The target is a transposase IS200-like domain-containing protein from Bacillaceae: MSWRDDYKNQNYRSRRVLQIVNDHGDEMEIETISIKDHWHVIITICQEKHPFSEYLAEGIDHKSEKAAARKALKKLYQKAYPNQ

The starting design is a 71-residue minibinder: MAEEFERDLREMRRTGDYDEEDLDPFSAAVMLAIASISPDSPEGRRQRDRLLDAFLGARRLRRALRREAAA

Structure prediction before any mutation:
């Protein structure tokens, strides 16, 4: 009962997942959710080569998906590609 | 890095999303739960970290299932 009602009451509007191969050759999955007063983005990298490292970062912004994604991607790259 | 970063950011706005039928509701529910938990307390941060780990596990499973279907 409650989780479904909470889902509707949080004014969930949209969900999107993108898959992009970045300039480092790593596959990124970008998941975005639009909630009533903000955008929430989580981006993951699961490397296809040894050591098969995995990275995740999130970004939140009250104004736009692009701003939330920018925050998430910046944090992600700092973890995955330090000193670049 | 700035050029690389900006190019990747632009690509995130392109069409070519996953079809909705190929997505499970679990990761959306996890994202909603994360969004409801304040990161300002140590307990909230621990709860969010556990949910982020679950999200990553769900992504690993989704990728593994796609690879089996393609083979």
């Amino acid at each position: 009962m409650s989780w479904r009602d909470d889902y509707k009451n949080q004014n969930y509007r949209s969900r999107r997942v993108l898959q992009i191969v970045n300039d480092h050759g790593d596959e990124m999955e970008i998941e975005t959710i639009s909630i009533k007063d903000h955008w929430h983005v989580i981006i993951t990298i699961c490397q296809e080569k040894h050591p098969f490292s995995e990275y995740l970062a999130e970004g939140i912004d009250h104004k736009s998906e692009k701003a939330a994604a920018r925050k998430a991607l910046k944090k992600l790259y700092q973890k995955a590609y330090p000193n670049q | 890095m700035a050029e690389e970063f900006e190019r990747d950011l632009r690509e995130m706005r392109r069409t070519g999303d996953y079809d909705e039928e190929d997505l499970d509701p679990f990761s959306a529910a996890v994202m909603l739960a994360i969004a409801s938990i304040s990161p300002d307390s140590p307990e909230g941060r621990r709860q969010r970290d556990r949910l982020l780990d679950a999200f990553l596990g769900a992504r690993r499973l989704r990728r593994a299932l796609r690879r089996e279907a393609a083979a």

The binder's second and third helices lie across the target's strands. There, hydrophobic target residues I33, I35, I42 and L56 sit among charged ones, including R15, E29, E31, E54 and E58. The binder's first helix starts out against target R70, L73 and Y77.

All structures and outcomes here are computed predictions, not measurements, and real binding may differ.

## Variant 1: R66L

True or false: R66L is predicted to cost the binder some binding.

Result: True, predicted binding drops. In helix 3, binder R66 forms salt bridges with target E27 and E29 and a hydrogen bond with target Q19. Leucine can do neither, which may explain the loss, though the variant cannot be placed reliably on the target.

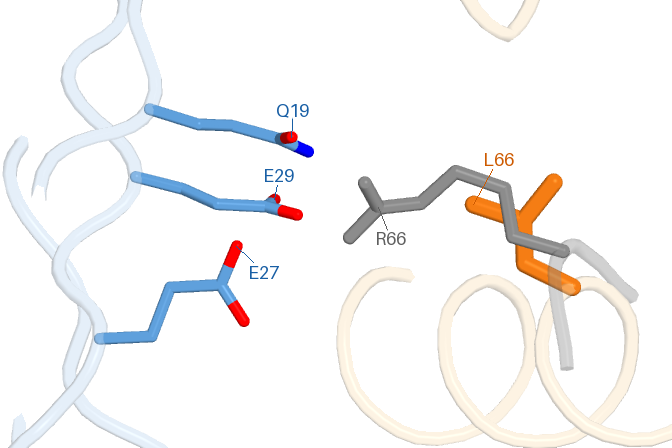
R66L, with the old side chain gray, the new one orange, and target Q19, E27 and E29 blue. The close-ups each come from a single predicted structure, whose polar contacts are dashed; a bond that most other predictions lack is treated as absent in the text.

## Variant 2: M31W

Verdict on M31W?

Result: Strongly detrimental to predicted binding. In helix 2, binder M31 nestles against target E31, I33, H40, V41 and I42. Tryptophan may be too bulky here, but there is no trustworthy model of the complex to confirm it.

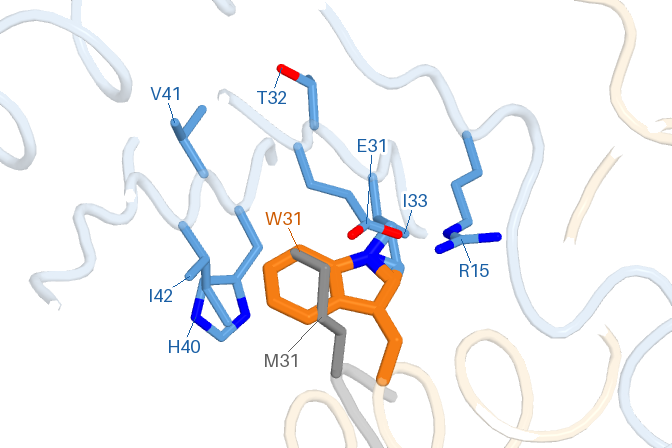
M31W beside target E31, I33, H40 and I42.

## Variant 3: R59K

True or false: R59K would boost predicted affinity.

Result: True, predicted affinity rises sharply, making this the running best. In helix 3, lysine keeps arginine's salt bridges to target E29 and E31 but gives up its hydrogen bonds to target T44 and the E29 backbone.

The binder also shifts: helix 1 leaves target R70 and L73 and meets target W3 and Y7. The gain may owe more to this rearrangement than to lysine's own contacts.

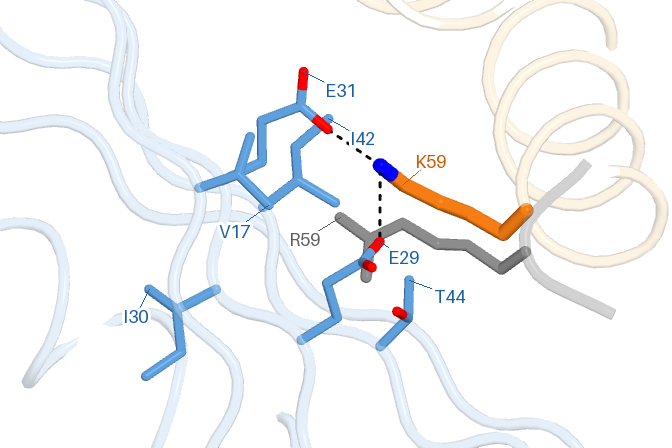
R59K beside target E29, E31 and T44.

## Variant 4: P25N + A29G + M31H

How does P25N + A29G + M31H compare with the running best?

Result: It is predicted to bind better, and all three helix 2 edits carry forward. Binder H31 keeps methionine's packing, reaches target T32 and hydrogen-bonds to the side chain and backbone of target H40. Binder P25 and A29 both rest on target Y7. After the edits N25 still does, and the backbones of N25 and G29 bond to target Q10. The new hydrogen bonds plausibly help, but no edit can be credited alone.

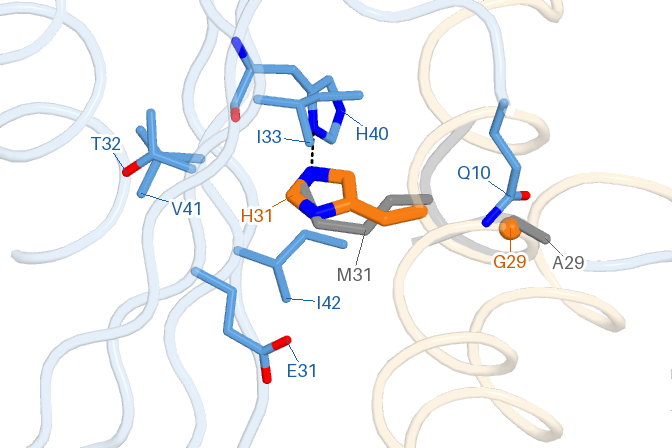
M31H and A29G beside target Q10, T32, I33 and H40.

## Variant 5: D24E + H31R + A33P

Is D24E + H31R + A33P an upgrade?

Result: No, it is a large predicted downgrade. Binder D24's salt bridge to target R15 disappears even though glutamate keeps the charge, and the backbone bonds to target Q10 go too. Binder R31 still bonds to target H40 and adds a salt bridge to target E31. Binder position 33 has no stable contact before or after, but proline may distort helix 2.

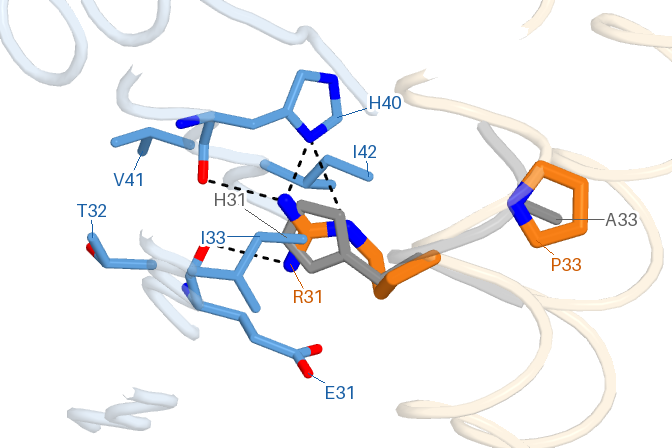
H31R and A33P beside target E31, I33, H40 and I42.

## Variant 6: L52K

What happens to affinity with L52K?

Result: Predicted affinity rises, and L52K joins the running best. In helix 3, leucine lies against target L56 and E58. Lysine still packs against the former and forms a salt bridge with the latter. Its hydrocarbon stem and charged tip seem well matched to this boundary between hydrophobic and acidic surface. Nearby, binder L56 gains contact with target T44 and E54.

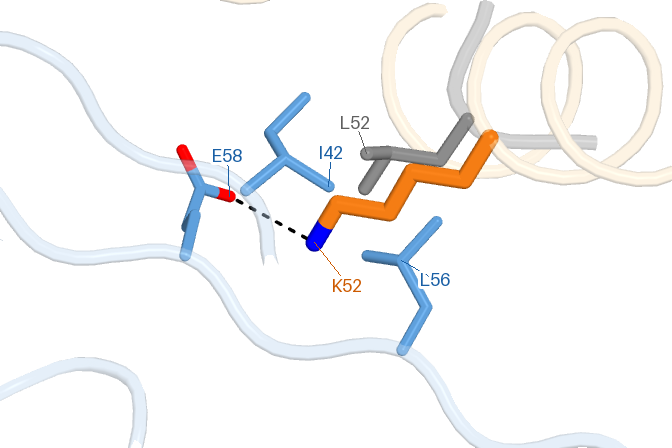
L52K beside target I42, L56 and E58.

## Variant 7: A28L

True or false: A28L would weaken predicted binding.

Result: False; predicted binding is about the same, and the edit is not kept. In helix 2, alanine touches target R15, while leucine also reaches target Q10 and Y12. Binder L32 loses contact with target N11, perhaps offsetting the extra packing.

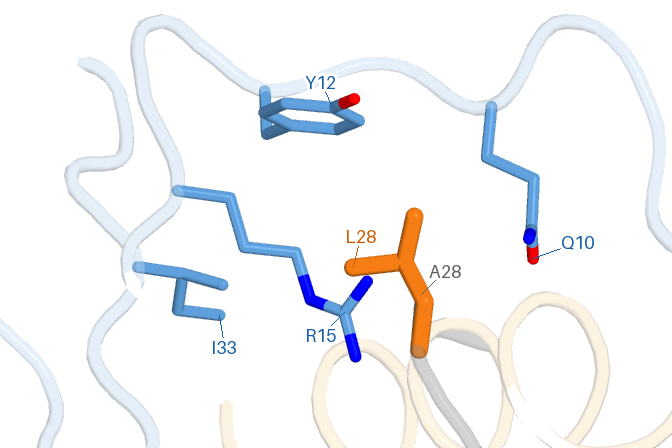
A28L beside target Q10, Y12 and R15.

## Variant 8: D8F + D17Y + R63L

Verdict on D8F + D17Y + R63L?

Result: Detrimental to predicted binding. In helix 1, D8F trades a hydrogen bond to target Y7 for packing against target W3. In the following loop, D17Y loses a salt bridge to target R4. In helix 3, R63L gives up its bonds to target E48 and the C46 backbone. The lost polar pairings likely outweigh any relief from moving a negative charge away from target D6.

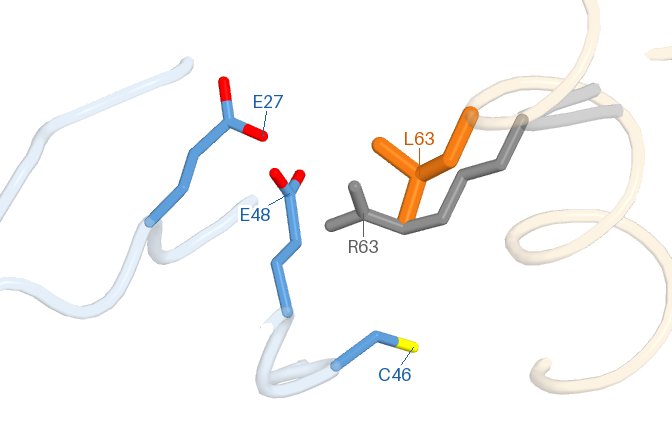
R63L beside target E27, C46 and E48.

## Variant 9: N25K

True or false: N25K would raise predicted affinity.

Result: False; predicted affinity stays level, so binder N25 remains. Lysine loses asparagine's packing against target Y7 but preserves the bond to target Q10, which uses the binder's backbone and so may tolerate a different side chain. Binder G29 loses its own bond to Q10 at no evident cost.

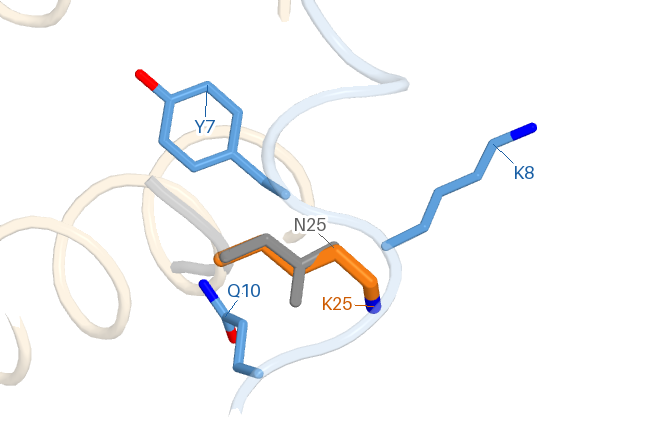
N25K beside target Y7, K8 and Q10.

## Variant 10: D24V + L32M + L56R

How does D24V + L32M + L56R compare with the running best?

Result: It falls far short in predicted affinity. Valine cannot keep binder D24's salt bridge to target R15. Binder M32 retains most of leucine's packing but loses target Q10, and the backbone bonds to Q10 vanish. In helix 3, binder R56 keeps contact with target L56 but leaves target T44 and E54. Any of these losses could contribute.

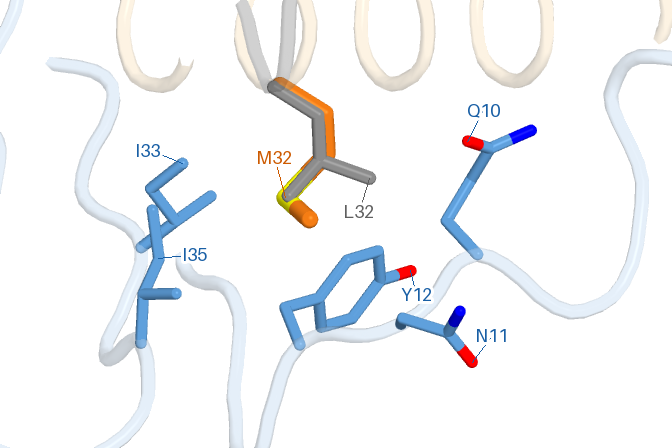
L32M beside target Q10, N11, Y12, I33 and I35.

## Variant 11: D24N + G29L + R63K

Is D24N + G29L + R63K an upgrade?

Result: No, it is a predicted downgrade. D24N reduces the salt bridge with target R15 to a hydrogen bond. G29L adds packing against target D6, Y7 and Q10, but the backbone bonds to Q10 are lost. Binder K63 keeps arginine's partners and adds target E27, so the helix 2 edits look the likelier cause.

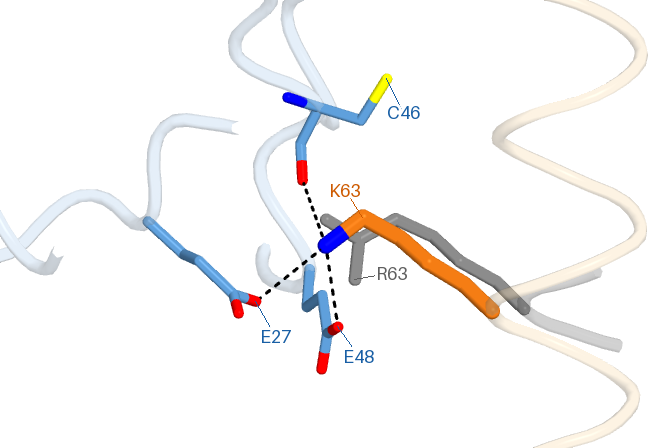
R63K beside target E27, C46 and E48.

## Variant 12: A28S + L56M + R60K

What happens to affinity with A28S + L56M + R60K?

Result: Predicted affinity falls. The edited residues' contacts do not explain it: binder S28 still touches target R15, binder K60 still pairs with target E54, and binder M56 simply adds target C46. The cost may be indirect, as helix 2 loses its backbone bonds to target Q10 and binder L32 leaves target Y12.

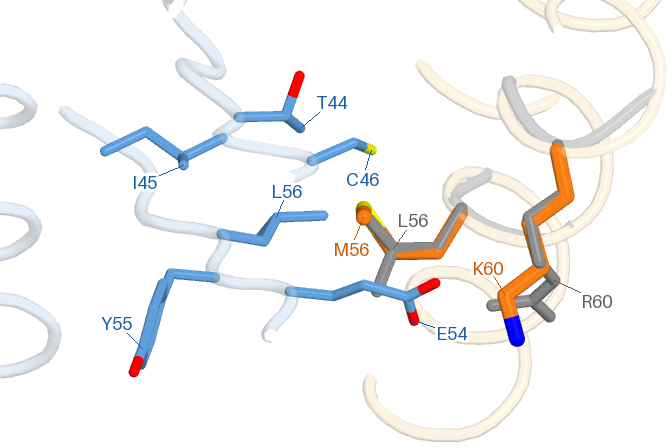
L56M and R60K beside target T44, C46, E54 and L56.

## Variant 13: F5M + K59H + R66H

True or false: F5M + K59H + R66H would cost some predicted binding.

Result: True, modelled binding weakens. Histidine is mostly uncharged, and K59H loses the salt bridges to target E29 and E31. That is the likeliest cause, though it is not isolated. Binder position 5 still rests on target Y7, and R66H gives up only a glancing contact with target Q19.

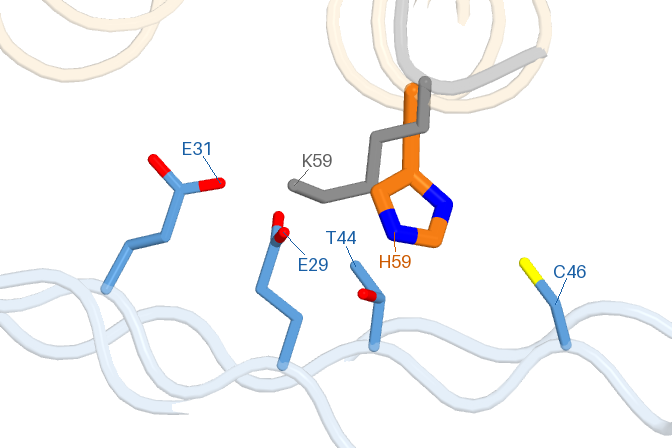
K59H beside target E29, E31 and C46.

## Variant 14: H31R + L32A + K59R

Verdict on H31R + L32A + K59R?

Result: Strongly detrimental to predicted binding. H31R gains a salt bridge to target E31 but abandons target H40. L32A strips away packing against target N11, Y12, I33 and I35, while K59R keeps the bridge to target E29 and loses that to E31. Bonds to target R15 and Q10 also disappear, suggesting that helix 2 sits less snugly.

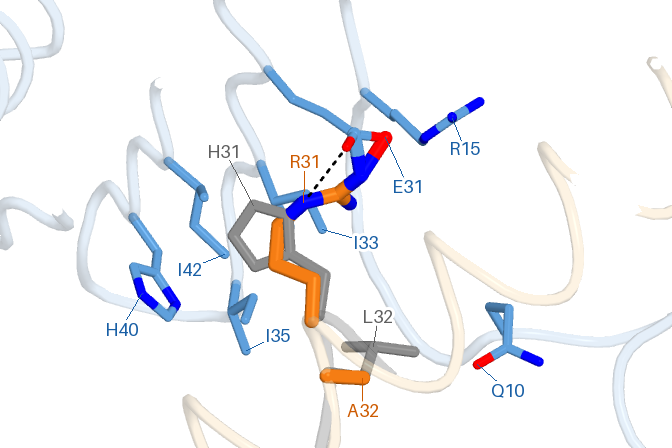
H31R and L32A beside target Q10, E31, I33, I35 and H40.

## Variant 15: A28Q

True or false: A28Q would boost predicted affinity.

Result: False; predicted affinity goes down. Glutamine keeps alanine's contact with target R15, reaches target Q10 and hydrogen-bonds to target Y12. However, binder N25 and G29 lose their backbone bonds to Q10. Since leucine is tolerated here, that disturbance is a likelier cause than size alone.

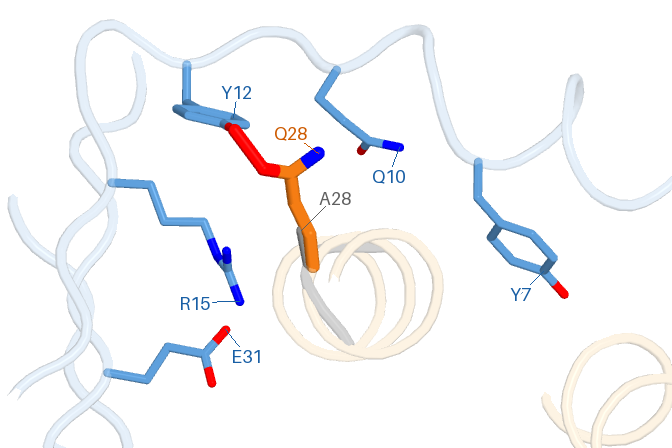
A28Q beside target Q10, Y12 and R15.

## Variant 16: M12G

How does M12G compare with the running best?

Result: It falls short in predicted affinity. In helix 1, methionine packs against target W3, which glycine only grazes, and binder D8 also loses its packing against target Y7. Glycine probably costs hydrophobic contact and may loosen the helix.

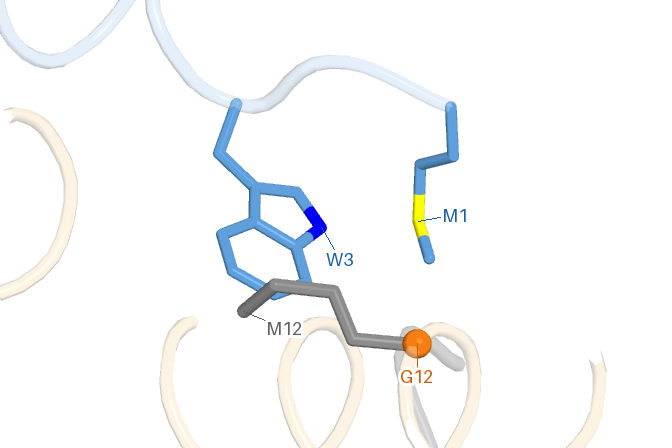
M12G beside target M1 and W3.

## Variant 17: F55N

Is F55N an upgrade?

Result: No, it is a predicted downgrade. In helix 3, phenylalanine covers target E31, I42, T44 and L56. Asparagine hydrogen-bonds to target E31 but packs only against target L56, and binder R63 loses its salt bridge to target E48. The new bond apparently cannot replace the ring's broad coverage.

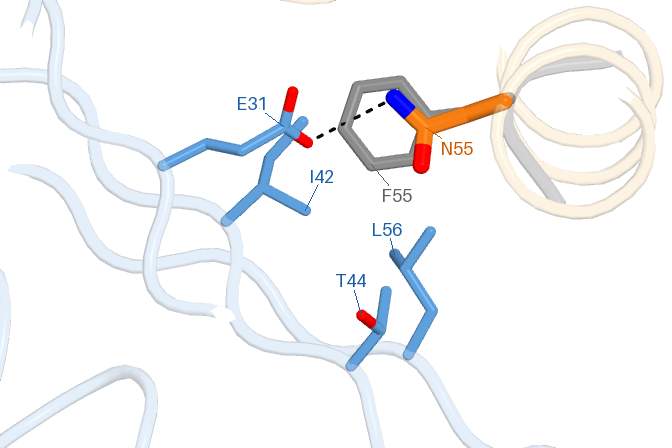
F55N beside target E31, I42, T44 and L56.

## What this target wants

The best design is variant 6, which carries P25N + A29G + M31H + L52K + R59K. Its interface is confidently modelled, and it is predicted to bind far better than the start.

Its sequence: MAEEFERDLREMRRTGDYDEEDLDNFSAGVHLAIASISPDSPEGRRQRDRLKDAFLGAKRLRRALRREAAA

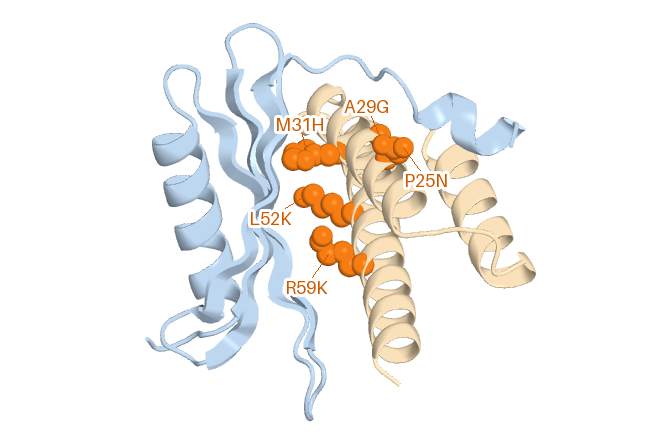
The final complex, with the target pale blue, the binder pale orange and side chains that differ from the start as orange spheres.

The predictions favor hydrophobic packing bordered by complementary charges. Binder L32, F55 and L56 cover the target's strands, while binder M12 rests on target W3. Along helix 3, positive side chains meet the target's glutamates, with lysine favored over leucine at position 52 and over arginine at 59. Binder R48, R60, R62 and R63 extend that pairing.

In helix 2, where the evidence comes mostly from combined edits, the predictions favor aspartate at 24 facing target R15, histidine at 31 facing target H40, and a backbone that can bond to target Q10. Alanine is enough at binder position 28, and position 25 accepts asparagine or lysine.

They argue against tryptophan at binder position 31, glycine at 12, asparagine at 55 and glutamine at 28. Less directly, they also disfavor arginine at 31, proline in the middle of helix 2, and removing the charge at 24 or 59. On this surface, an added contact is not expected to help if it unseats the ones around it.